Client: The target is the 14 kDa phosphohistidine phosphatase from Prymnesiophyceae: MSVSPSLFESARAVDIDVGVFKYVLINMSDNRTLRARKLVRGYNGCEFHADVLSLATTRLVDPNITLNCVGGGRINHDAEHKKIHIYGYSQGFGRADHASATELCREAFGADYTLTWSDEGY

My starting minibinder is: MRYTPEEVYRILEEYARKGDELELMRFLEKNADNPGLVVFVEDKGEYHIIRLYTKDPETGELKPLGEPIRVRKNQ

Predicted starting complex, target first:
Amino acid sequence: MSVSPSLFESARAVDIDVGVFKYVLINMSDNRTLRARKLVRGYNGCEFHADVLSLATTRLVDPNITLNCVGGGRINHDAEHKKIHIYGYSQGFGRADHASATELCREAFGADYTLTWSDEGY
Amino acid sequence: MRYTPEEVYRILEEYARKGDELELMRFLEKNADNPGLVVFVEDKGEYHIIRLYTKDPETGELKPLGEPIRVRKNQ
């Protein structure tokens, strides 16, 4: 391929595991174009929201990209029943805009998934 | 092991002085359950402001613990 998409364009909007785990909502900015988009990241085995952010940023290294965590929470991803529930908050980073995270997941997982969110819980 | 409120303040201040946002946030979350301490984190866009208070066990009164701590967000 003579031309590859930039990391800003090629990064998955949603990269989450299956199960119940902490997640962060990340604002990714392209320093050359000043465009921005949101990413959802959540991984099993991350004990703290800062761990989720740290792992996500190691996969998104690009000198022209700025990443800013704009909140967190928790995701319950039941892949067997095609359900995602997004809720809670991060003590340090604050509560993410769960409606935005849910819409990104809807686009990523398609119409056969049932998606819900709540500002309640932890 | 649970830290005293004063120890929490000094550790957070050290992380902030070093610019270690992620370590600071990990420490806060790991040590959030401290009954003698109340912590508020405010997002100011380019940095966080962290305010600590001690809680009087008899009256419940909150008293500022140290100066507000600022930590710049990492890129």
């Amino acid at each position: 391929m003579s031309v590859s998409p930039s990391l800003f364009e090629s990064a998955r909007a949603v990269d989450i595991d299956v199960g119940v785990f902490k997640y962060v909502l990340i604002n990714m900015s392209d320093n050359r174009t000043l465009r921005a988009r949101k990413l959802v990241r959540g991984y099993n085995g991350c004990e703290f929201h800062a761990d989720v952010l740290s792992l996500a940023t190691t996969r998104l290294v690009d000198p022209n990209i700025t990443l800013n965590c704009v909140g967190g929470g928790r995701i319950n991803h039941d892949a067997e029943h095609k359900k995602i529930h997004i809720y809670g908050y991060s003590q340090g980073f604050g509560r993410a805009d769960h409606a935005s995270a849910t819409e990104l997941c809807r686009e990523a997982f398609g119409a056969d998934y049932t998606l819900t969110w709540s500002d309640e819980g932890y | 092991m649970r830290y005293t409120p004063e120890e929490v303040y000094r550790i957070l201040e050290e992380y902030a002085r070093k610019g270690d946002e992620l370590e600071l946030m990990r420490f806060l979350e790991k040590n959030a359950d401290n009954p003698g301490l109340v912590v508020f984190v405010e997002d100011k866009g380019e940095y966080h402001i962290i305010r600590l208070y001690t809680k009087d066990p008899e009256t419940g009164e909150l008293k500022p613990l140290g100066e507000p701590i600022r930590v710049r967000k990492n890129q």

Consultant: All structures and outcomes here come from computation, not from experiment.

Client: Following V39→H, how does predicted binding compare with the starting design?

Consultant: It is better, so this variant becomes the incumbent, the design to build on. V39, on strand 1, has no steady target contact, whereas histidine rests against target Q91 and hydrogen-bonds to its side chain and backbone. Binder A32 also meets Q91. A longer, polar side chain seems to reach partners that valine cannot.

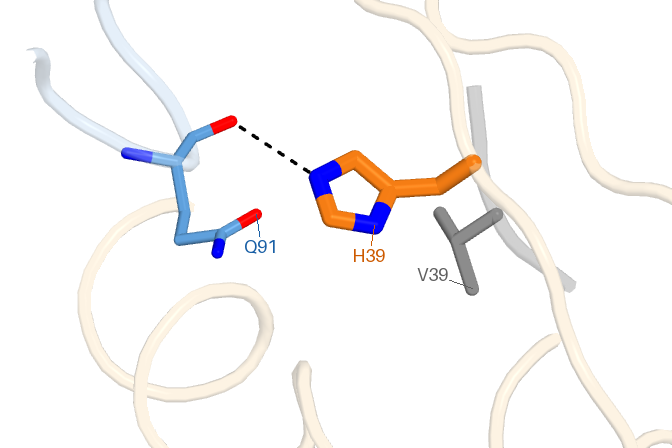
V39→H beside target Q91, with the old side chain gray, the new one orange and the target blue. Throughout, dashed lines are the polar contacts of just the one model drawn; the text follows the consensus of the predictions, so the two can differ.

Client: Is the K30→R variant a stronger or weaker binder than the incumbent?

Consultant: Neither; it is predicted to be about on par, so K30 stays. Both side chains lie against target F48 from helix 2, and being long and positive, they probably do the same job.

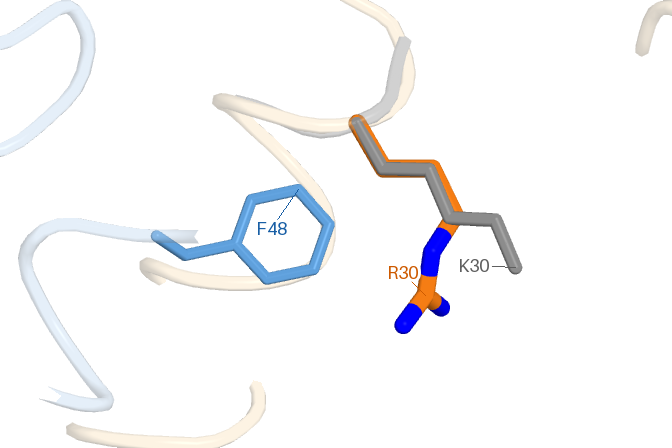
K30→R next to target F48.

Client: Does E29→M/D43→Y/H48→L weaken or strengthen binding?

Consultant: It greatly weakens predicted binding, leaving no reliable placement on the target. In the incumbent, E29 on helix 2 forms a salt bridge with target K22 and hydrogen bonds with target H49 and Y122, which methionine cannot reproduce. On the binder's strands, D43 has no steady contact and H48 only grazes target F93. Losing E29 is the likeliest cause, though this trial doesn't isolate it.

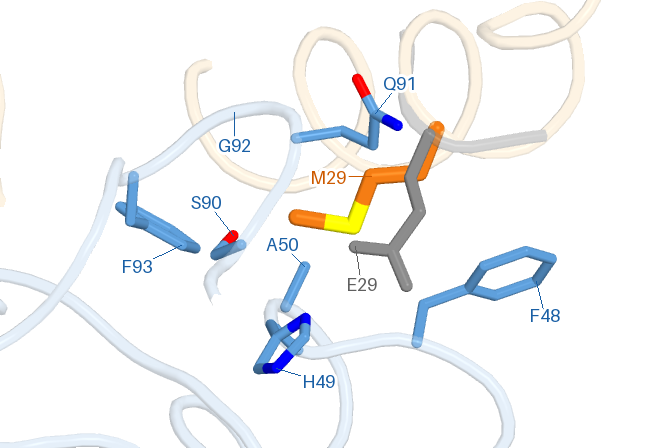
E29→M laid onto the earlier pose, near target F48, H49 and Q91.

Client: True or false: relative to the incumbent, R26→I would favor binding.

Consultant: False; it is predicted to disfavor binding heavily. R26, on helix 2, leans on target F48 and forms a salt bridge with target D51. Isoleucine is short, branched and uncharged, which may be why no convincing complex emerges.

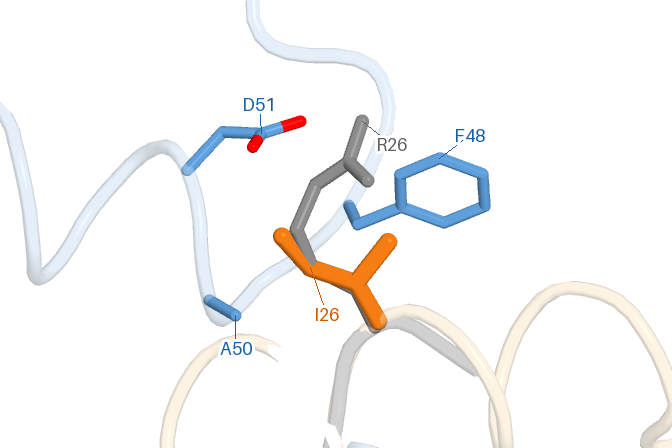
R26→I laid onto the earlier pose, with target F48, A50 and D51.

Client: Tighter or looser binding after K30→E?

Consultant: Looser, by prediction. Glutamate still touches target F48, so the contacts don't explain it. Perhaps a negative charge is unwelcome near target E47 and D51, which would fit arginine being tolerated.

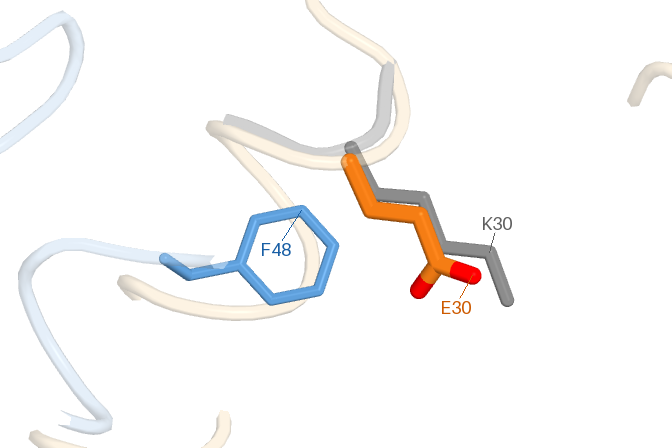
K30→E next to target F48.

Client: With E21→K/L22→A/D43→S, does the binder become less sticky toward the target?

Consultant: Yes, it is expected to be far less sticky, with no dependable pose. On helix 2, binder L22 nestles against target L53 and S54, and E21 skims target F93; binder D43 has no steady partner. Alanine would give up much of leucine's hydrophobic contact, but the three effects can't be separated.

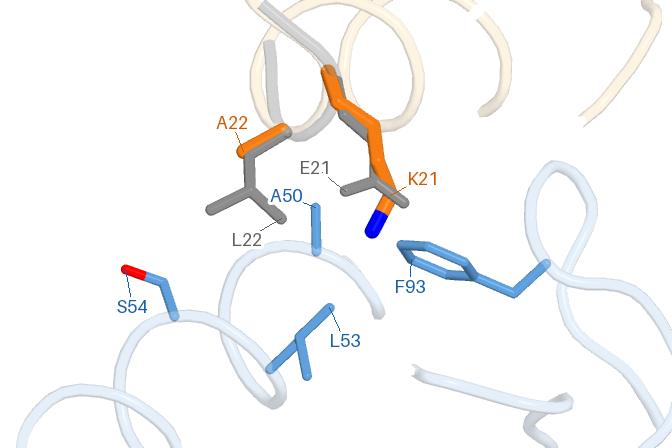
L22→A and E21→K laid onto the earlier pose, with target A50, L53, S54 and F93.

Client: Following M25→H, how does the binder compare with the incumbent?

Consultant: It is predicted to bind comparably, so M25 stays. Histidine keeps this helix 2 position against target G92 and F93 and adds a hydrogen bond to the G92 backbone. Binder L28, E29 and V41 gain contacts with the same loop. The cost of burying a polar ring may offset those gains.

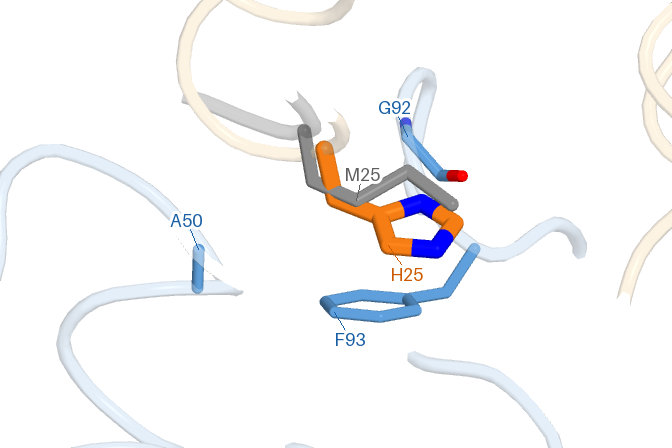
M25→H with target A50, G92 and F93.

Client: Is the R26→N variant a stronger or weaker binder?

Consultant: Weaker, as modelled. Asparagine holds neither target F48 nor D51, and the binder sits differently. A short, neutral side chain apparently cannot anchor it as arginine does.

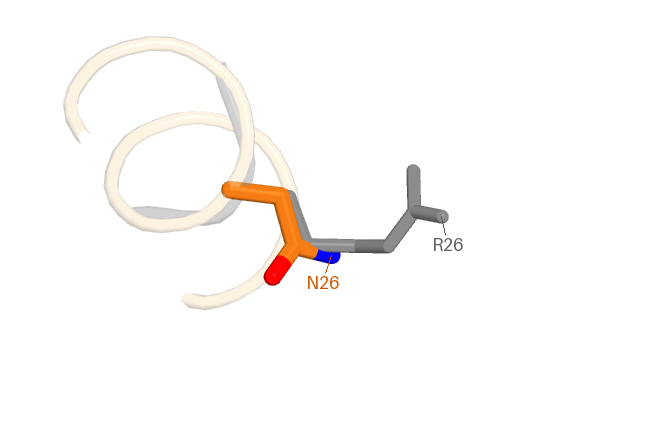
R26→N, with the old binder laid onto the new pose.

Client: Does R26→Y/E29→I/K73→Q weaken or strengthen binding?

Consultant: It sharply weakens computed binding, and no trustworthy pose remains. The salt bridges to target D51 and K22 both lose their binder partners, while K73, in a loop, only brushes target N68 beforehand. The lost charge pairs probably matter most.

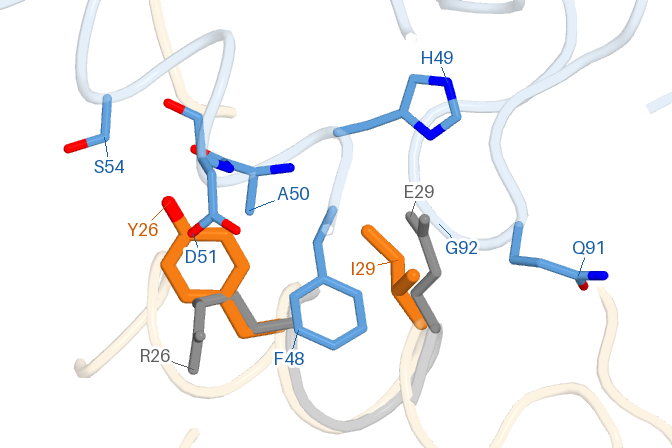
E29→I and R26→Y laid onto the earlier pose, near target F48, H49 and D51.

Client: True or false: R26→K would favor binding.

Consultant: False; it is expected to disfavor binding. Lysine keeps both the contact with target F48 and the salt bridge with D51, so the contacts leave this unexplained. Arginine's broad, flat charged group may suit the ring and the carboxylate better.

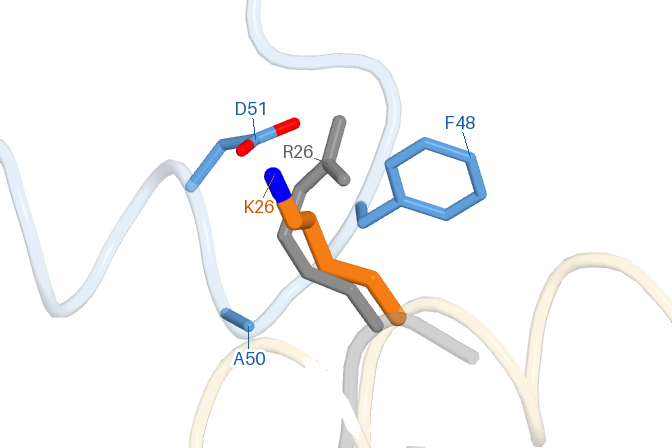
R26→K with target F48, A50 and D51.

Client: Tighter or looser after H39→L?

Consultant: Much looser in the prediction, with no clear way to dock. Leucine cannot make histidine's hydrogen bonds to target Q91. Valine also trails histidine, suggesting that this spot rewards polarity, though that doesn't explain why leucine is so disruptive.

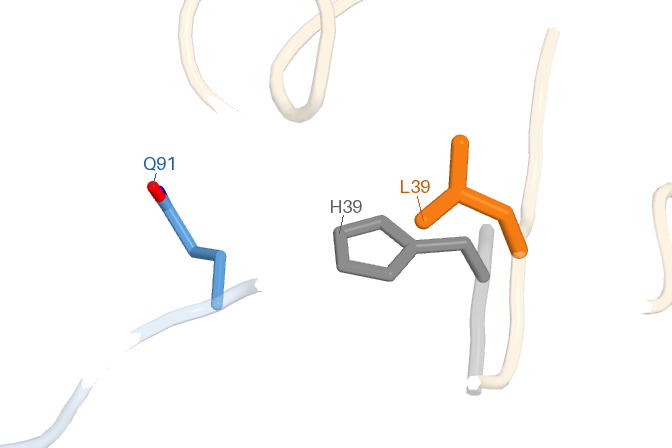
H39→L beside target Q91.

Client: With E29→V, does the binder become less sticky?

Consultant: Yes, predicted stickiness drops steeply, and the pose becomes uncertain. This trial isolates E29. Valine lacks the charge to pair with target K22 and the oxygens to accept hydrogen bonds from target H49 and Y122, so that polar network looks central.

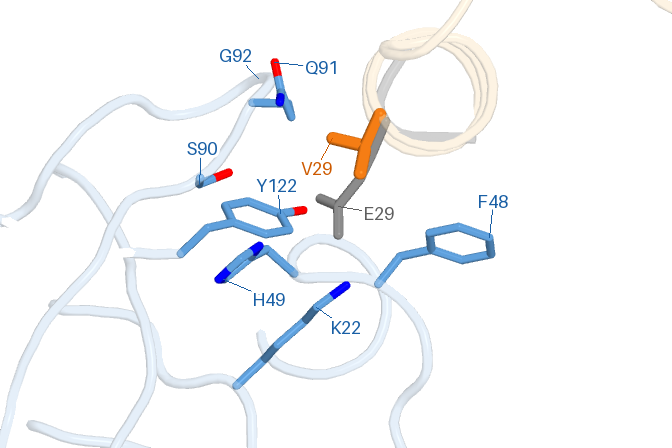
E29→V laid onto the earlier pose, near target K22, H49 and Y122.

Client: Following E29→Y, how does binding compare with the incumbent?

Consultant: It is predicted to be far worse, again without a credible pose. Tyrosine can hydrogen-bond, but it is bulky and neutral. The site around target K22 and H49 seems to need glutamate's charge and shape.

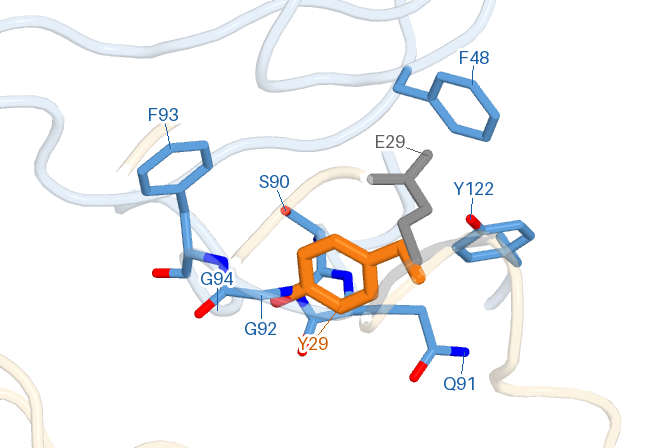
E29→Y laid onto the earlier pose, near target F48, Q91 and Y122.

Client: Is the L28→V variant a stronger or weaker binder?

Consultant: Much stronger by prediction, and it joins H39 in the incumbent. L28, on helix 2, only grazes target Q91 and G92, whereas valine settles against G92. Binder H48 now presses on target F93, and binder K73 on target N68. Glycine allows a close approach, and the smaller side chain may let the surfaces seat more snugly.

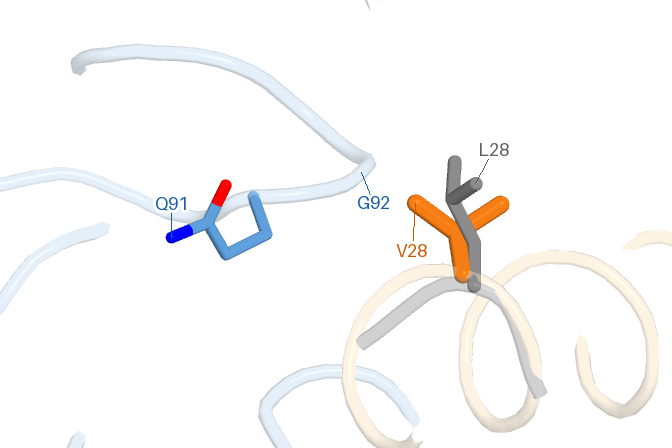
L28→V with target Q91 and G92.

Client: Does E21→M/L52→A/V71→I weaken or strengthen binding?

Consultant: It weakens modelled binding. M21 meets target F93 more fully than glutamate does, and binder N74 gains a hydrogen bond to target N68. However, H39 loses a hydrogen bond to target Q91, and binder Q75 leaves target T66. Binder positions 52 and 71, on strands 2 and 4, have no steady target contact either way, so any effect of theirs may act through the fold.

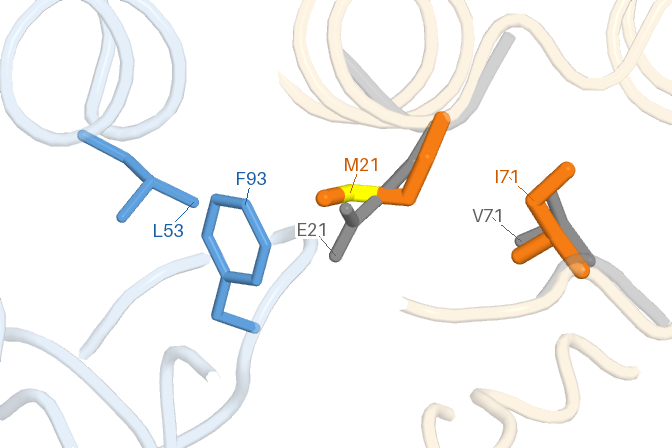
E21→M and V71→I with target L53 and F93.

Client: True or false: K30→Q/D43→T/Q75→G would favor binding.

Consultant: False; predicted binding is far poorer, with no settled pose. In the incumbent, K30 lies on target F48, D43 skims target C69 and V70, and the terminal Q75 rests on target T66 and L67, hydrogen-bonding to the L67 backbone. Glycine could loosen that tail, but no single substitution can be blamed.

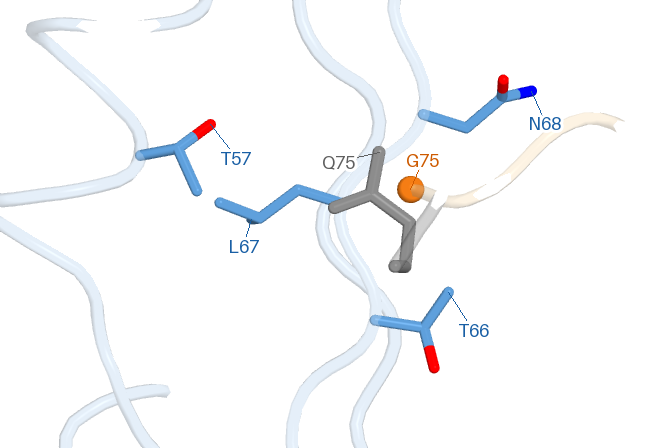
Q75→G with target T57, T66, L67 and N68.

Client: Tighter or looser after Q75→Y?

Consultant: Looser, as computed. Tyrosine stays on target L67, with a hydrogen bond between their backbones, but trades target T66 for T57. The slimmer glutamine may fit this strand better.

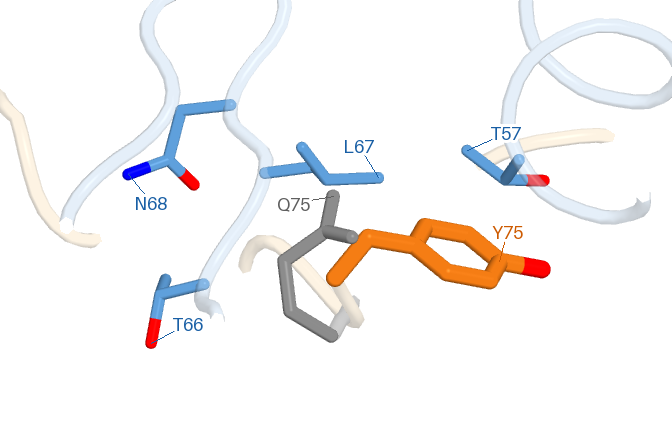
Q75→Y with target T57, T66, L67 and N68.

Client: With R2→S/N34→T/E46→N, does the binder become less sticky?

Consultant: No, it is predicted to become stickier, and all three substitutions enter the incumbent. They sit in binder loops with no steady target contact before or after, so the contacts don't explain the gain, and none can take individual credit.

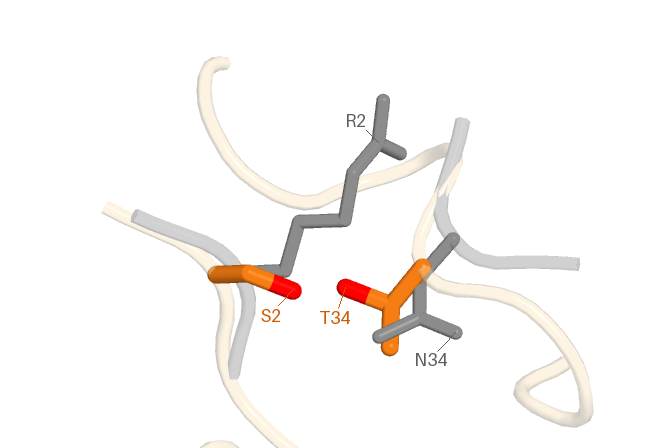
R2→S and N34→T on the binder.

Client: Which design is best overall?

Consultant: The one carrying R2→S/L28→V/N34→T/V39→H/E46→N. It has a confidently modelled interface and is predicted to bind far better than the start: MSYTPEEVYRILEEYARKGDELELMRFVEKNADTPGLVHFVEDKGNYHIIRLYTKDPETGELKPLGEPIRVRKNQ

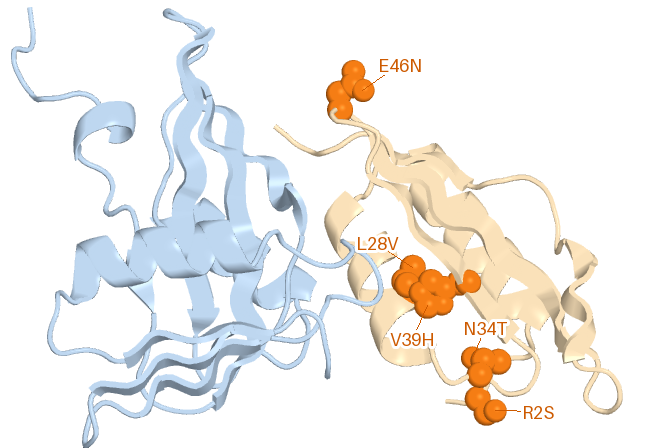
The whole final complex, with the target pale blue, the binder pale orange and side chains that differ from the start as orange spheres.

Client: What does this target want from a binder?

Consultant: The predictions favor a helix with two charged anchors: glutamate at 29 for target K22 and H49, and arginine at 26 for target D51 and F48. Every replacement tried at either does worse, even lysine at 26. Against the target's Q91 to F93 loop, they favor a compact valine at 28 and a hydrogen-bonding histidine at 39, with methionine or histidine at 25. Binder L22 covers target A50, L53 and S54, though it is never changed alone, and lysine or arginine at 30 suits target F48.

They disfavor hydrophobic replacements at 26, 29 and 39, and a negative charge at 30. They also prefer glutamine to tyrosine at 75, although Q75 is not among the final design's steady contacts.